Nanobody variants against a MoaD/ThiS family protein

The target was a MoaD/ThiS family protein from Thermodesulfobacteriota.

Target sequence: MNPDPNTTIRMFGVLYTLRRQSGLPPTARVFIPPEGRHCLDIAREVRLPVDKIEGVFINHTAYPPDRIIMPGDRVAFIPTGVPGSDWLSYSLRKNQESRH

Starting nanobody, numbered sequentially along the chain: EVQLVESGGGLVQPGGSLRLSCAASGRTSSIYAMAWYRQAPGKGRELVAFITWSGTIAYADSVKGRFTISRDNAKNTLYLQMNSLRPEDTAVYYCVAMVLILREDEKNRDEPEVYWGQGTLVTVSS

Predicted complex (target, then binder):
């Protein structure tokens, strides 16, 4: 029924965590036709909470969540929120682990 | 690999102003957010201000209204304008960048890479 998936969708931060807590895979495979698909339509298909999406990372650049995703794009969704607290906790923990 | 180089620190009297700069170089292909952290003598590092790729800005309560963070995306340079400086602002100020990198290895969670500068000393005293 559905076309074979050709694109891997990744999630950063709390979006990754929410999927794991819901028992969903940490990445999702979707089909993107040659004309592309709107990133928020993809987000809805893979059950991401669109109100927690601030942007989309495509290849090497972050964009507002109004972009069309094309076949072959390297894609990750970027959550809303204050990144400093998550970043700081992660960075400090990694530093402390390296001292052990 | 990203290098962050801070500059603009120094000795200043209370009530004075300084502007810190942070030049990013290397693999700066995609910076999700940048921030200023500071560490006063005998204290831990604390967030001062951050700015995201989308322009969202937030400040620590202790600096709100006195400090202004800004970013020149074309130059990959972060700024912190510090006005009305107080002795309690004395600290080493660090530039921090979060860079999003999509790995080809799908086995691991994609994690941001966090880069820290070497710091620039700001001393506020008479």
């Amino acid at each position: 029924m559905n076309p074979d998936p050709n694109t891997t969708i990744r999630m950063f931060g709390v979006l990754y965590t929410l999927r794991r807590q819901s028992g969903l895979p940490p990445t999702a495979r979707v089909f993107i036709p040659p004309e592309g698909r709107h990133c928020l339509d993809i987000a809805r298909e893979v059950r991401l909470p669109v109100d927690k999406i601030e942007g989309v990372f495509i290849n090497h650049t972050a964009y507002p969540p109004d972009r069309i995703i094309m076949p072959g794009d390297r894609v990750a969704f970027i959550p809303t929120g204050v990144p400093g607290s998550d970043w700081l906790s992660y960075s400090l923990r990694k530093n402390q682990e390296s001292r052990h | 690999e990203v290098q962050l180089v801070e500059s603009g620190g120094g000795l200043v009297q209370p009530g004075g102003s300084l502007r810190l700069s942070c030049a990013a170089s290397g693999r700066t292909s995609s910076i999700y957010a940048m921030a200023w952290y500071r560490q006063a003598p005998g204290k831990g590092r604390e967030l001062v201000a951050f700015i995201t790729w989308s322009g969202t800005i937030a400040y620590a309560d202790s600096v709100k209204g006195r400090f202004t963070i800004s970013r020149d995306n074309a130059k990959n340079t972060l700024y912190l304008q510090m006005n009305s400086l107080r002795p309690e602002d004395t600290a080493v100020y660090y530039c921090v960048a979060m860079v999003l990198i999509l790995r080809e290895d799908e086995k691991n969670r994609d994690e941001p890479e966090v880069y820290w500068g070497q710091g620039t000393l700001v001393t506020v005293s008479s």

Nothing was measured at the bench; all structures and outcomes here are computed predictions.

1. Arg109→Lys in the binder's CDR3 produced equivalent predicted binding when compared with the starting design, the first reference. Arg109 had rested against target Tyr16. The candidate could not be placed reliably on the target, so whether lysine kept that contact was unclear, and the swap was not retained.

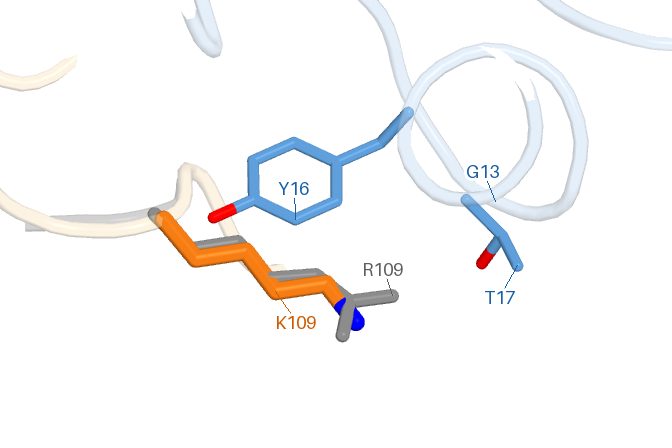
Arg109→Lys near target Gly13, Tyr16 and Thr17, with the old side chain in gray, the new one in orange and target residues in blue. Each close-up shows one of several predicted models, with close polar atoms joined by dashes; the description keeps to bonds found in a majority of the models.

2. When introduced into CDR2, Trp53→Ile improved predicted binding. Tryptophan had covered target Gly55, Ala62, Tyr63 and Pro64, whereas isoleucine kept only Tyr63 and Pro64. Binder Ser29 gained a backbone hydrogen bond to target Ala62 and binder Ser54 one to target Glu54, although binder Tyr32 lost its bond to target Pro79. The smaller side chain may have let the loops settle closer to the target's strands. This candidate became the reference.

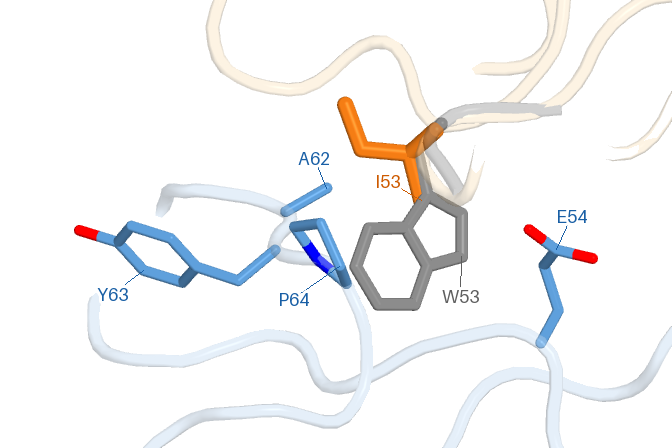
Trp53→Ile beside target Glu54, Ala62, Tyr63 and Pro64, with the old binder overlaid on the new pose.

3. In silico, Thr52→Lys + Asp105→His lowered affinity for the target. In CDR2, Thr52 had hydrogen-bonded to target Glu54; lysine formed a salt bridge there and reached target Gly81 and Val82, but binder Ser54 lost its backbone bond to Glu54. In CDR3, position 105 gave up a faint contact with target Arg10. The longer lysine may have disturbed the polar fit around Glu54, though neither swap was tested alone.

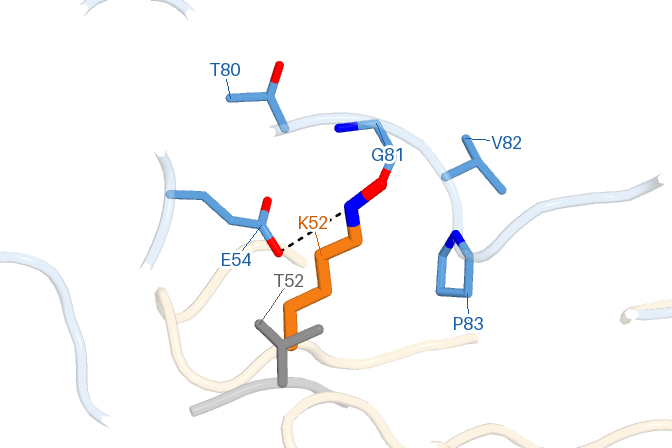
Thr52→Lys with target Glu54, Gly81, Val82 and Pro83.

4. The Ile101→Glu + Asp110→Asn candidate, set against the reference, was predicted to be an equivalent binder. In CDR3, position 101 went from no stable contact to grazing target Phe12. The pose shifted, and Asn110 stayed against Phe12 while exchanging aspartate's salt bridge to target Arg10 for a backbone hydrogen bond with target Gly13. That salt bridge therefore seemed replaceable. Neither swap was kept.

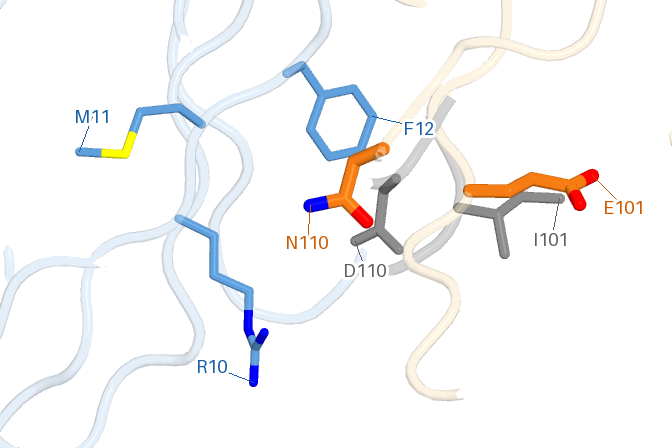
Ile101→Glu + Asp110→Asn with target Arg10, Met11 and Phe12.

5. Ser54→Asp + Asp105→Gly produced far looser predicted binding than the reference. Binder Ser54 had hydrogen-bonded to target Glu54 through both backbone and side chain, while Asp105 had only brushed target Arg10. No dependable pose emerged. Repulsion between the new aspartate and Glu54 was a plausible cause, but glycine could also have loosened CDR3.

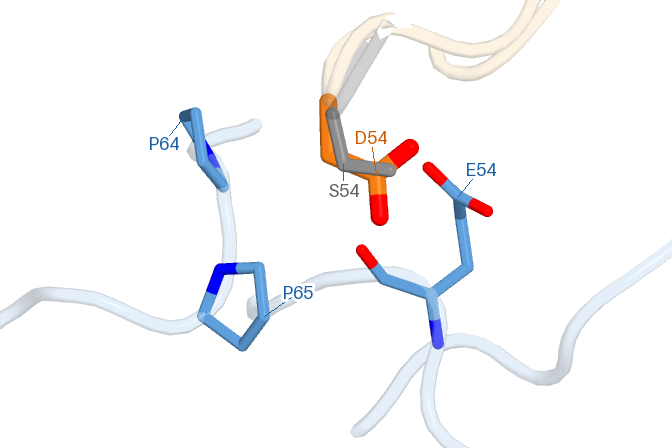
Ser54→Asp near target Glu54, Pro64 and Pro65, with the candidate overlaid on the earlier pose.

6. When introduced into the reference, Ile53→Trp + Met98→Tyr impaired modelled binding. Tryptophan regained target Gly55 and Ala62, but the backbone bonds that binder Ser29 and Ser54 had acquired in candidate 2 disappeared. In CDR3, Met98 had lain against target Pro83, whereas tyrosine only skimmed target Trp87. The result fitted a preference for less bulk at 53, with a possible further cost at 98.

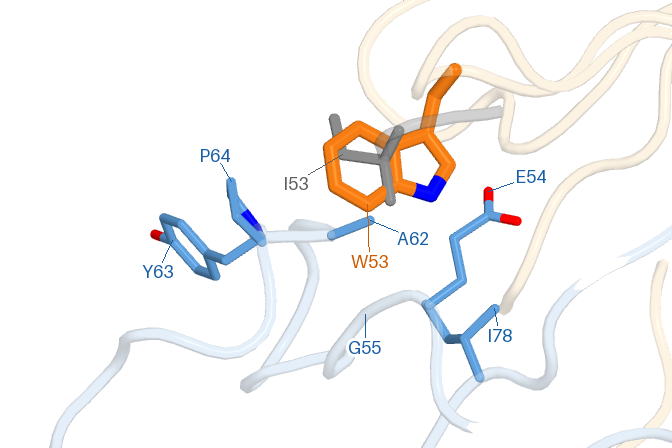
Ile53→Trp with target Glu54, Gly55, Ala62, Tyr63 and Pro64.

7. In silico, Asn108→Tyr did not appreciably alter affinity. This CDR3 residue traded a marginal contact with target Arg10 for an equally marginal one with target Tyr16. In this pose it appeared to sit at the rim of the interface, where a ring added little, and asparagine was kept.

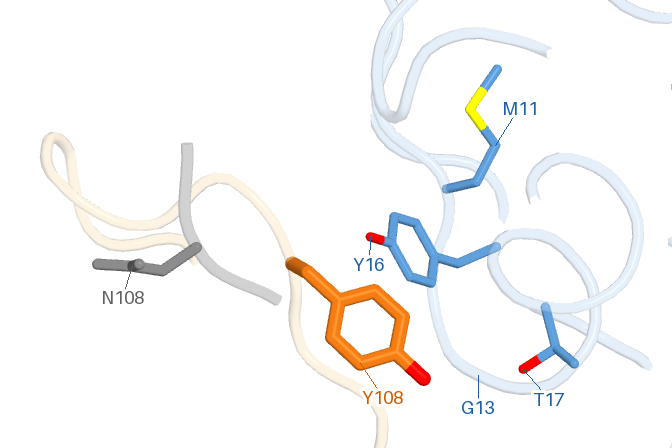
Asn108→Tyr near target Met11, Gly13 and Tyr16, with the old binder overlaid on the new pose.

8. The Thr56→Lys + Pro112→Val candidate was a weaker predicted binder than the reference. Lys56 in CDR2 turned a glancing contact with target Glu54 into a salt bridge. Val112 in CDR3 lightly met target Trp87, Tyr90 and Ser91, where proline had made no lasting contact, and binder Arg109 left target Tyr16. Losing proline's restraint on the loop may have outweighed the new charge pair, but the swaps were not separated.

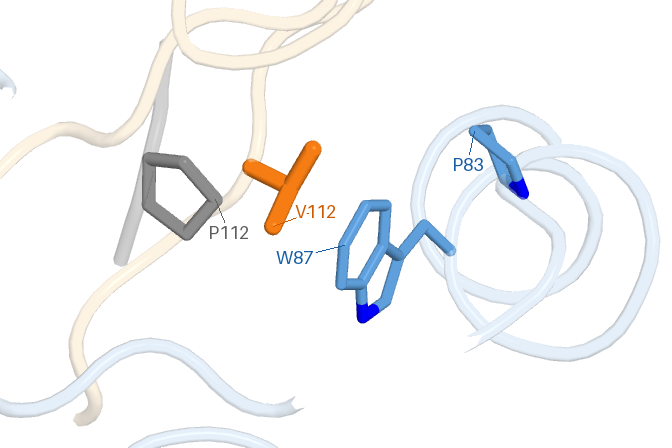
Pro112→Val with target Pro83 and Trp87.

9. Tyr32→Lys + Asp110→Phe, when compared with the reference, produced much looser computed binding. Tyr32 in CDR1 had leaned on target Ile78, and Asp110 had paired with target Arg10 while touching target Phe12. The new pose was too uncertain to interpret. Putting a charge in place of a ring beside nonpolar Ile78 may have been costly, although the swap at 110 could have shared the blame.

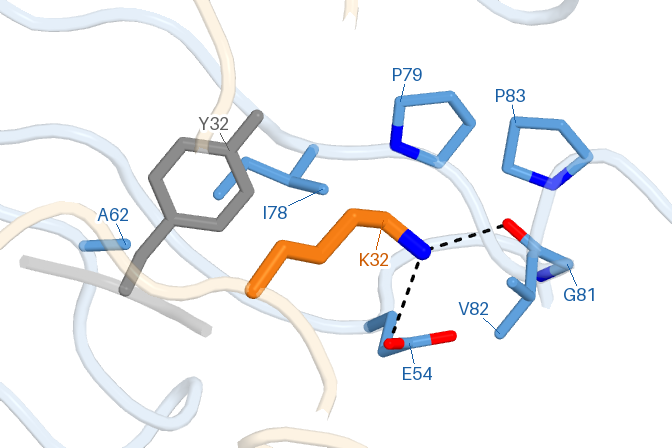
Tyr32→Lys with target Glu54, Ile78, Pro79 and Val82.

10. When introduced into CDR1, Arg27→Asn had essentially no effect on predicted binding. Arginine had only just reached target His60, and asparagine made no consistent contact. The position seemed to contribute little, and the reference stood.

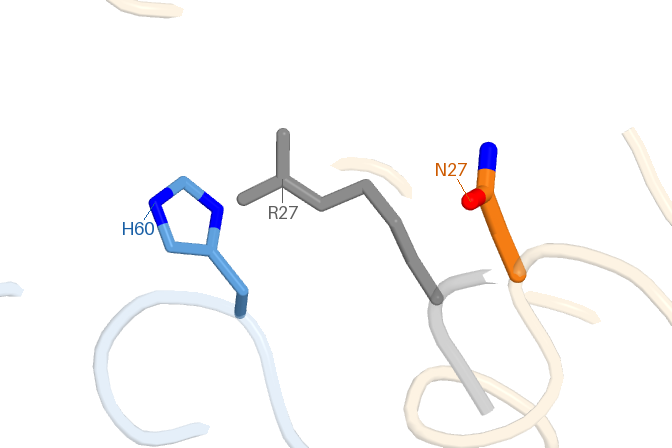
Arg27→Asn with target His60.

11. In silico, Ser30→Arg + Phe50→Tyr left affinity about the same. In CDR1, Arg30 kept serine's contact with target Phe57 and lay against target His60, hydrogen-bonding to that residue where serine had bonded to its backbone. In CDR2, either ring at 50 met target Val82. Similar interactions apparently replaced the old ones, and neither swap was carried forward.

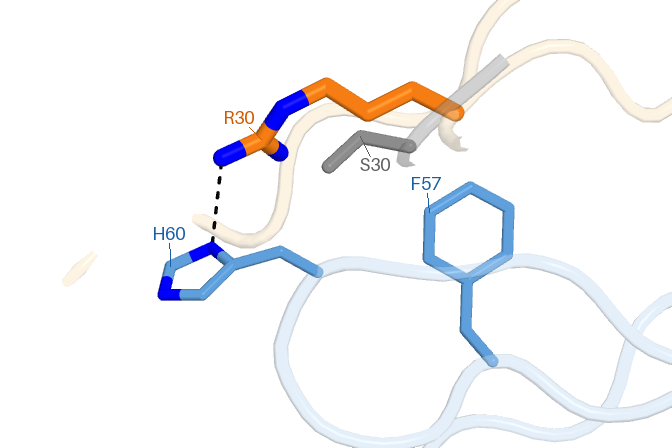
Ser30→Arg with target Phe57 and His60.

12. The Met98→Val + Asp110→Phe candidate, set against the reference, was modelled as a weaker binder. The pose shifted, and position 98 moved from target Pro83 to target Leu88. Phe110 still touched target Phe12 but could not form the salt bridge to target Arg10, which also lost its hydrogen bond to the backbone of binder Arg103. Phenylalanine thus found no new partners in return, though either swap could have caused the decline.

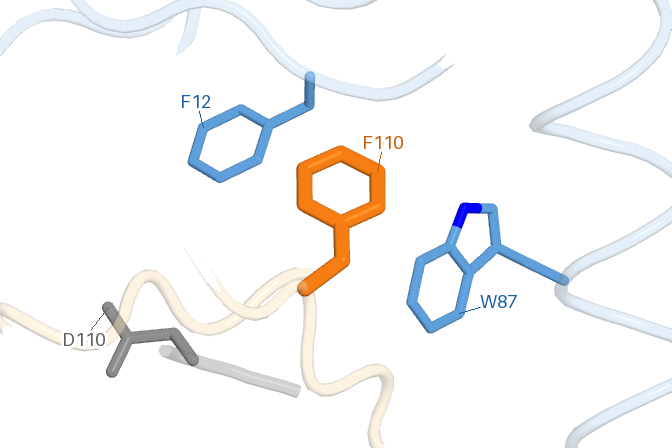
Asp110→Phe near target Phe12 and Trp87, with the old binder overlaid on the new pose.

13. Thr56→Arg + Asp110→Leu produced tighter predicted binding than the reference. Arg56 formed a salt bridge with target Glu54, which threonine had hardly reached. Leu110 gave up the bridge to target Arg10 and, in a shifted pose, nestled among target Phe12, Gly13, Ile78 and Pro79, a largely nonpolar patch suited to an aliphatic side chain. Binder Ala35 also met target Trp87. A similar bridge from position 56 had not rescued candidate 8, so leucine may have mattered, but the gain belonged to the pair. Both swaps entered the reference.

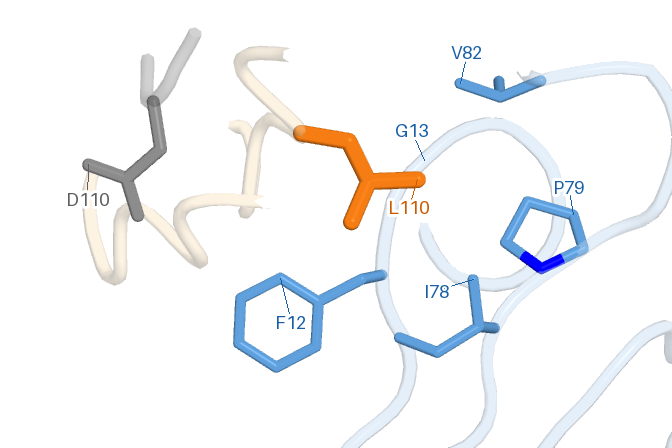
Asp110→Leu among target Phe12, Gly13, Ile78 and Pro79, with the old binder overlaid on the new pose.

14. When introduced into this new reference, Ala35→Tyr + Arg56→His impaired predicted binding. Ala35 in CDR1 had sat against target Trp87; tyrosine met target Leu88 instead, and binder Val96 and Met98 also lost Trp87. His56 kept only a trace of contact with target Glu54 in place of the salt bridge. Crowding of the tryptophan's niche and loss of the charge pair were both plausible causes.

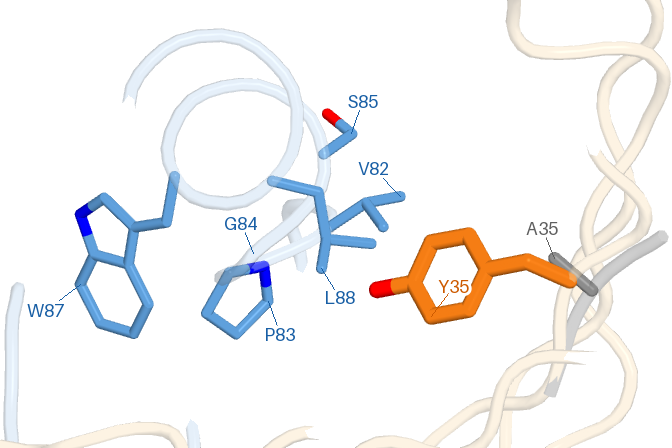
Ala35→Tyr with target Pro83, Gly84, Trp87 and Leu88.

15. In silico, Ile53→Trp + Met98→Leu sharply lowered affinity. Trp53 kept target Ala62 and Pro64 but lost Tyr63, while Leu98 kept target Trp87 but lost Pro83. Binder Ala35 also parted from Trp87. The direction agreed with earlier results for tryptophan at 53 and for replacing Met98, but these modest contact changes did not fully explain the size of the drop.

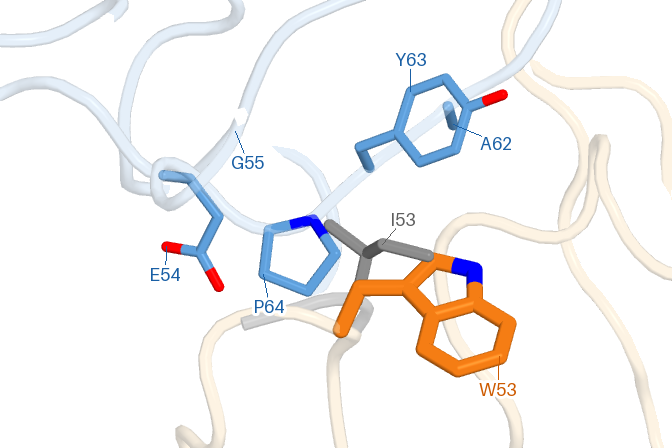
Ile53→Trp with target Gly55, Ala62, Tyr63 and Pro64.

16. The Tyr32→Phe + Ile53→Val candidate, set against the reference, was a stronger predicted binder. Without its hydroxyl, the ring at 32 lost a hydrogen bond to the backbone of target Pro79 and a contact with target Pro83. It kept target Glu54, Ile78 and Val82 and added Gly55 and Phe57. Val53 held target Ala62 and Tyr63 but released Pro64. Trimming both side chains may have seated the ring better on the target's strands. This candidate became the reference.

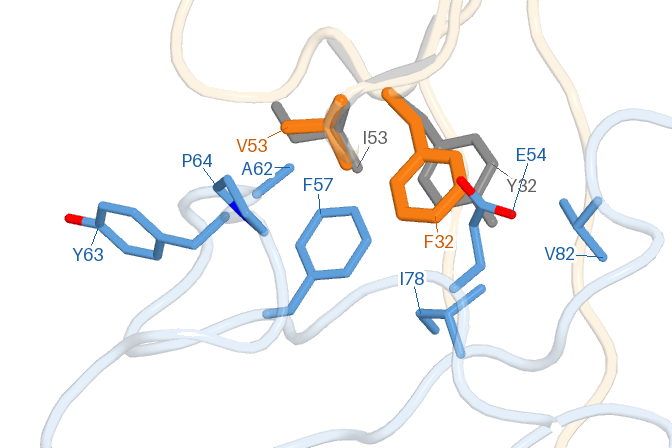
Tyr32→Phe + Ile53→Val with target Glu54, Phe57, Ala62, Tyr63, Ile78 and Val82.

17. Asn108→Leu, when compared with the reference, produced far looser modelled binding. By now Asn108 was hydrogen-bonded to the backbone of target Met11 and Gly13 and lay against target Phe12 and Tyr16. Leucine, whose side chain cannot hydrogen-bond, touched only target Arg10, and binder Ser29 lost its backbone bond to target Ala62. The contrast with candidate 7 suggested that asparagine mattered only once the pose had drawn it into the interface.

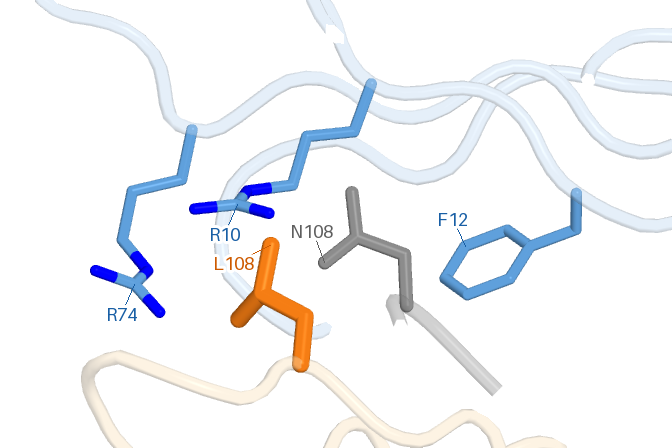
Asn108→Leu near target Arg10, Phe12 and Arg74, with the old binder overlaid on the new pose.

18. When introduced into the reference, Arg109→Gln had no clear effect on predicted binding. Arginine had merely grazed target Phe12, and glutamine found no stable partner. The pose shifted, with binder Phe32 leaving target Glu54, Gly55 and Phe57 for Phe12. As in candidate 1, arginine seemed dispensable here, and the reference was unchanged.

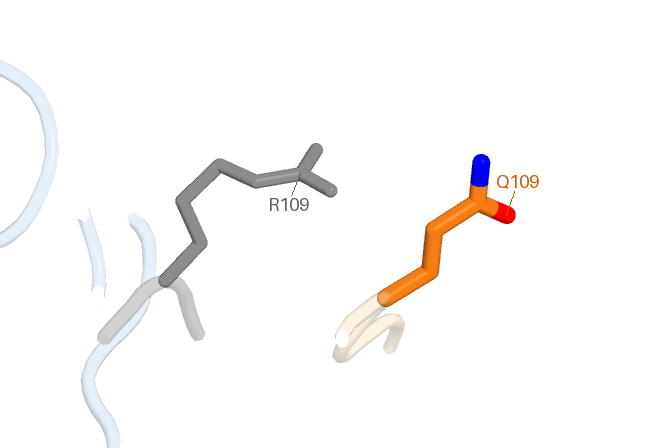
Arg109→Gln, with the old binder overlaid on the new pose and no target residue close enough to draw.

The best design overall was candidate 16, which differed from the start by Tyr32→Phe + Trp53→Val + Thr56→Arg + Asp110→Leu. It was predicted to bind far better than the start, with moderate confidence in the modelled interface.

Final sequence: EVQLVESGGGLVQPGGSLRLSCAASGRTSSIFAMAWYRQAPGKGRELVAFITVSGRIAYADSVKGRFTISRDNAKNTLYLQMNSLRPEDTAVYYCVAMVLILREDEKNRLEPEVYWGQGTLVTVSS

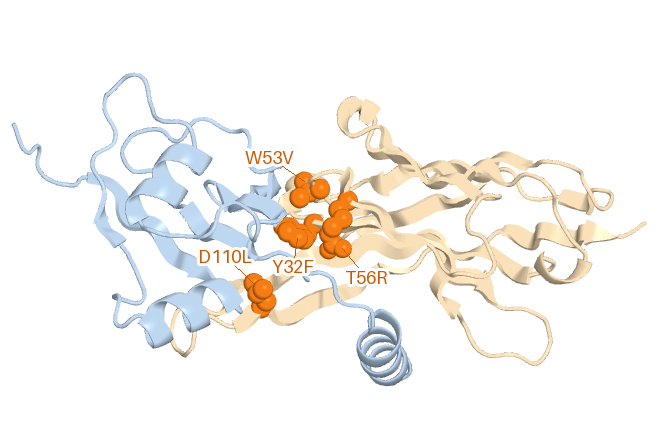
The final complex, with the target in pale blue, the binder in pale orange and side chains that differ from the start as orange spheres.

Against this target, the predictions favored closely fitting nonpolar side chains: phenylalanine at binder position 32 over target Phe57, Ile78 and Val82, valine or isoleucine at 53 against target Ala62 and Tyr63, and leucine at 110 among target Phe12, Ile78 and Pro79. Target Trp87 was best accommodated with a small Ala35 and a flexible Met98 in the binder. The favored polar contacts were binder Thr52, Ser54 and Arg56 around target Glu54, and binder Asn108 along the backbone of target Met11 and Gly13. Binder Glu104 also paired with target Arg10 and Arg74, but was never varied.

The predictions most directly disfavored tryptophan at binder position 53 and, in the final pose, leucine at 108. Paired swaps also argued, less conclusively, against lysine at 32 or 52, an acid at 54, bulk at 35, phenylalanine at 110 and replacing Met98 or Pro112. Swaps at the peripheral positions 27 and 109 made little predicted difference.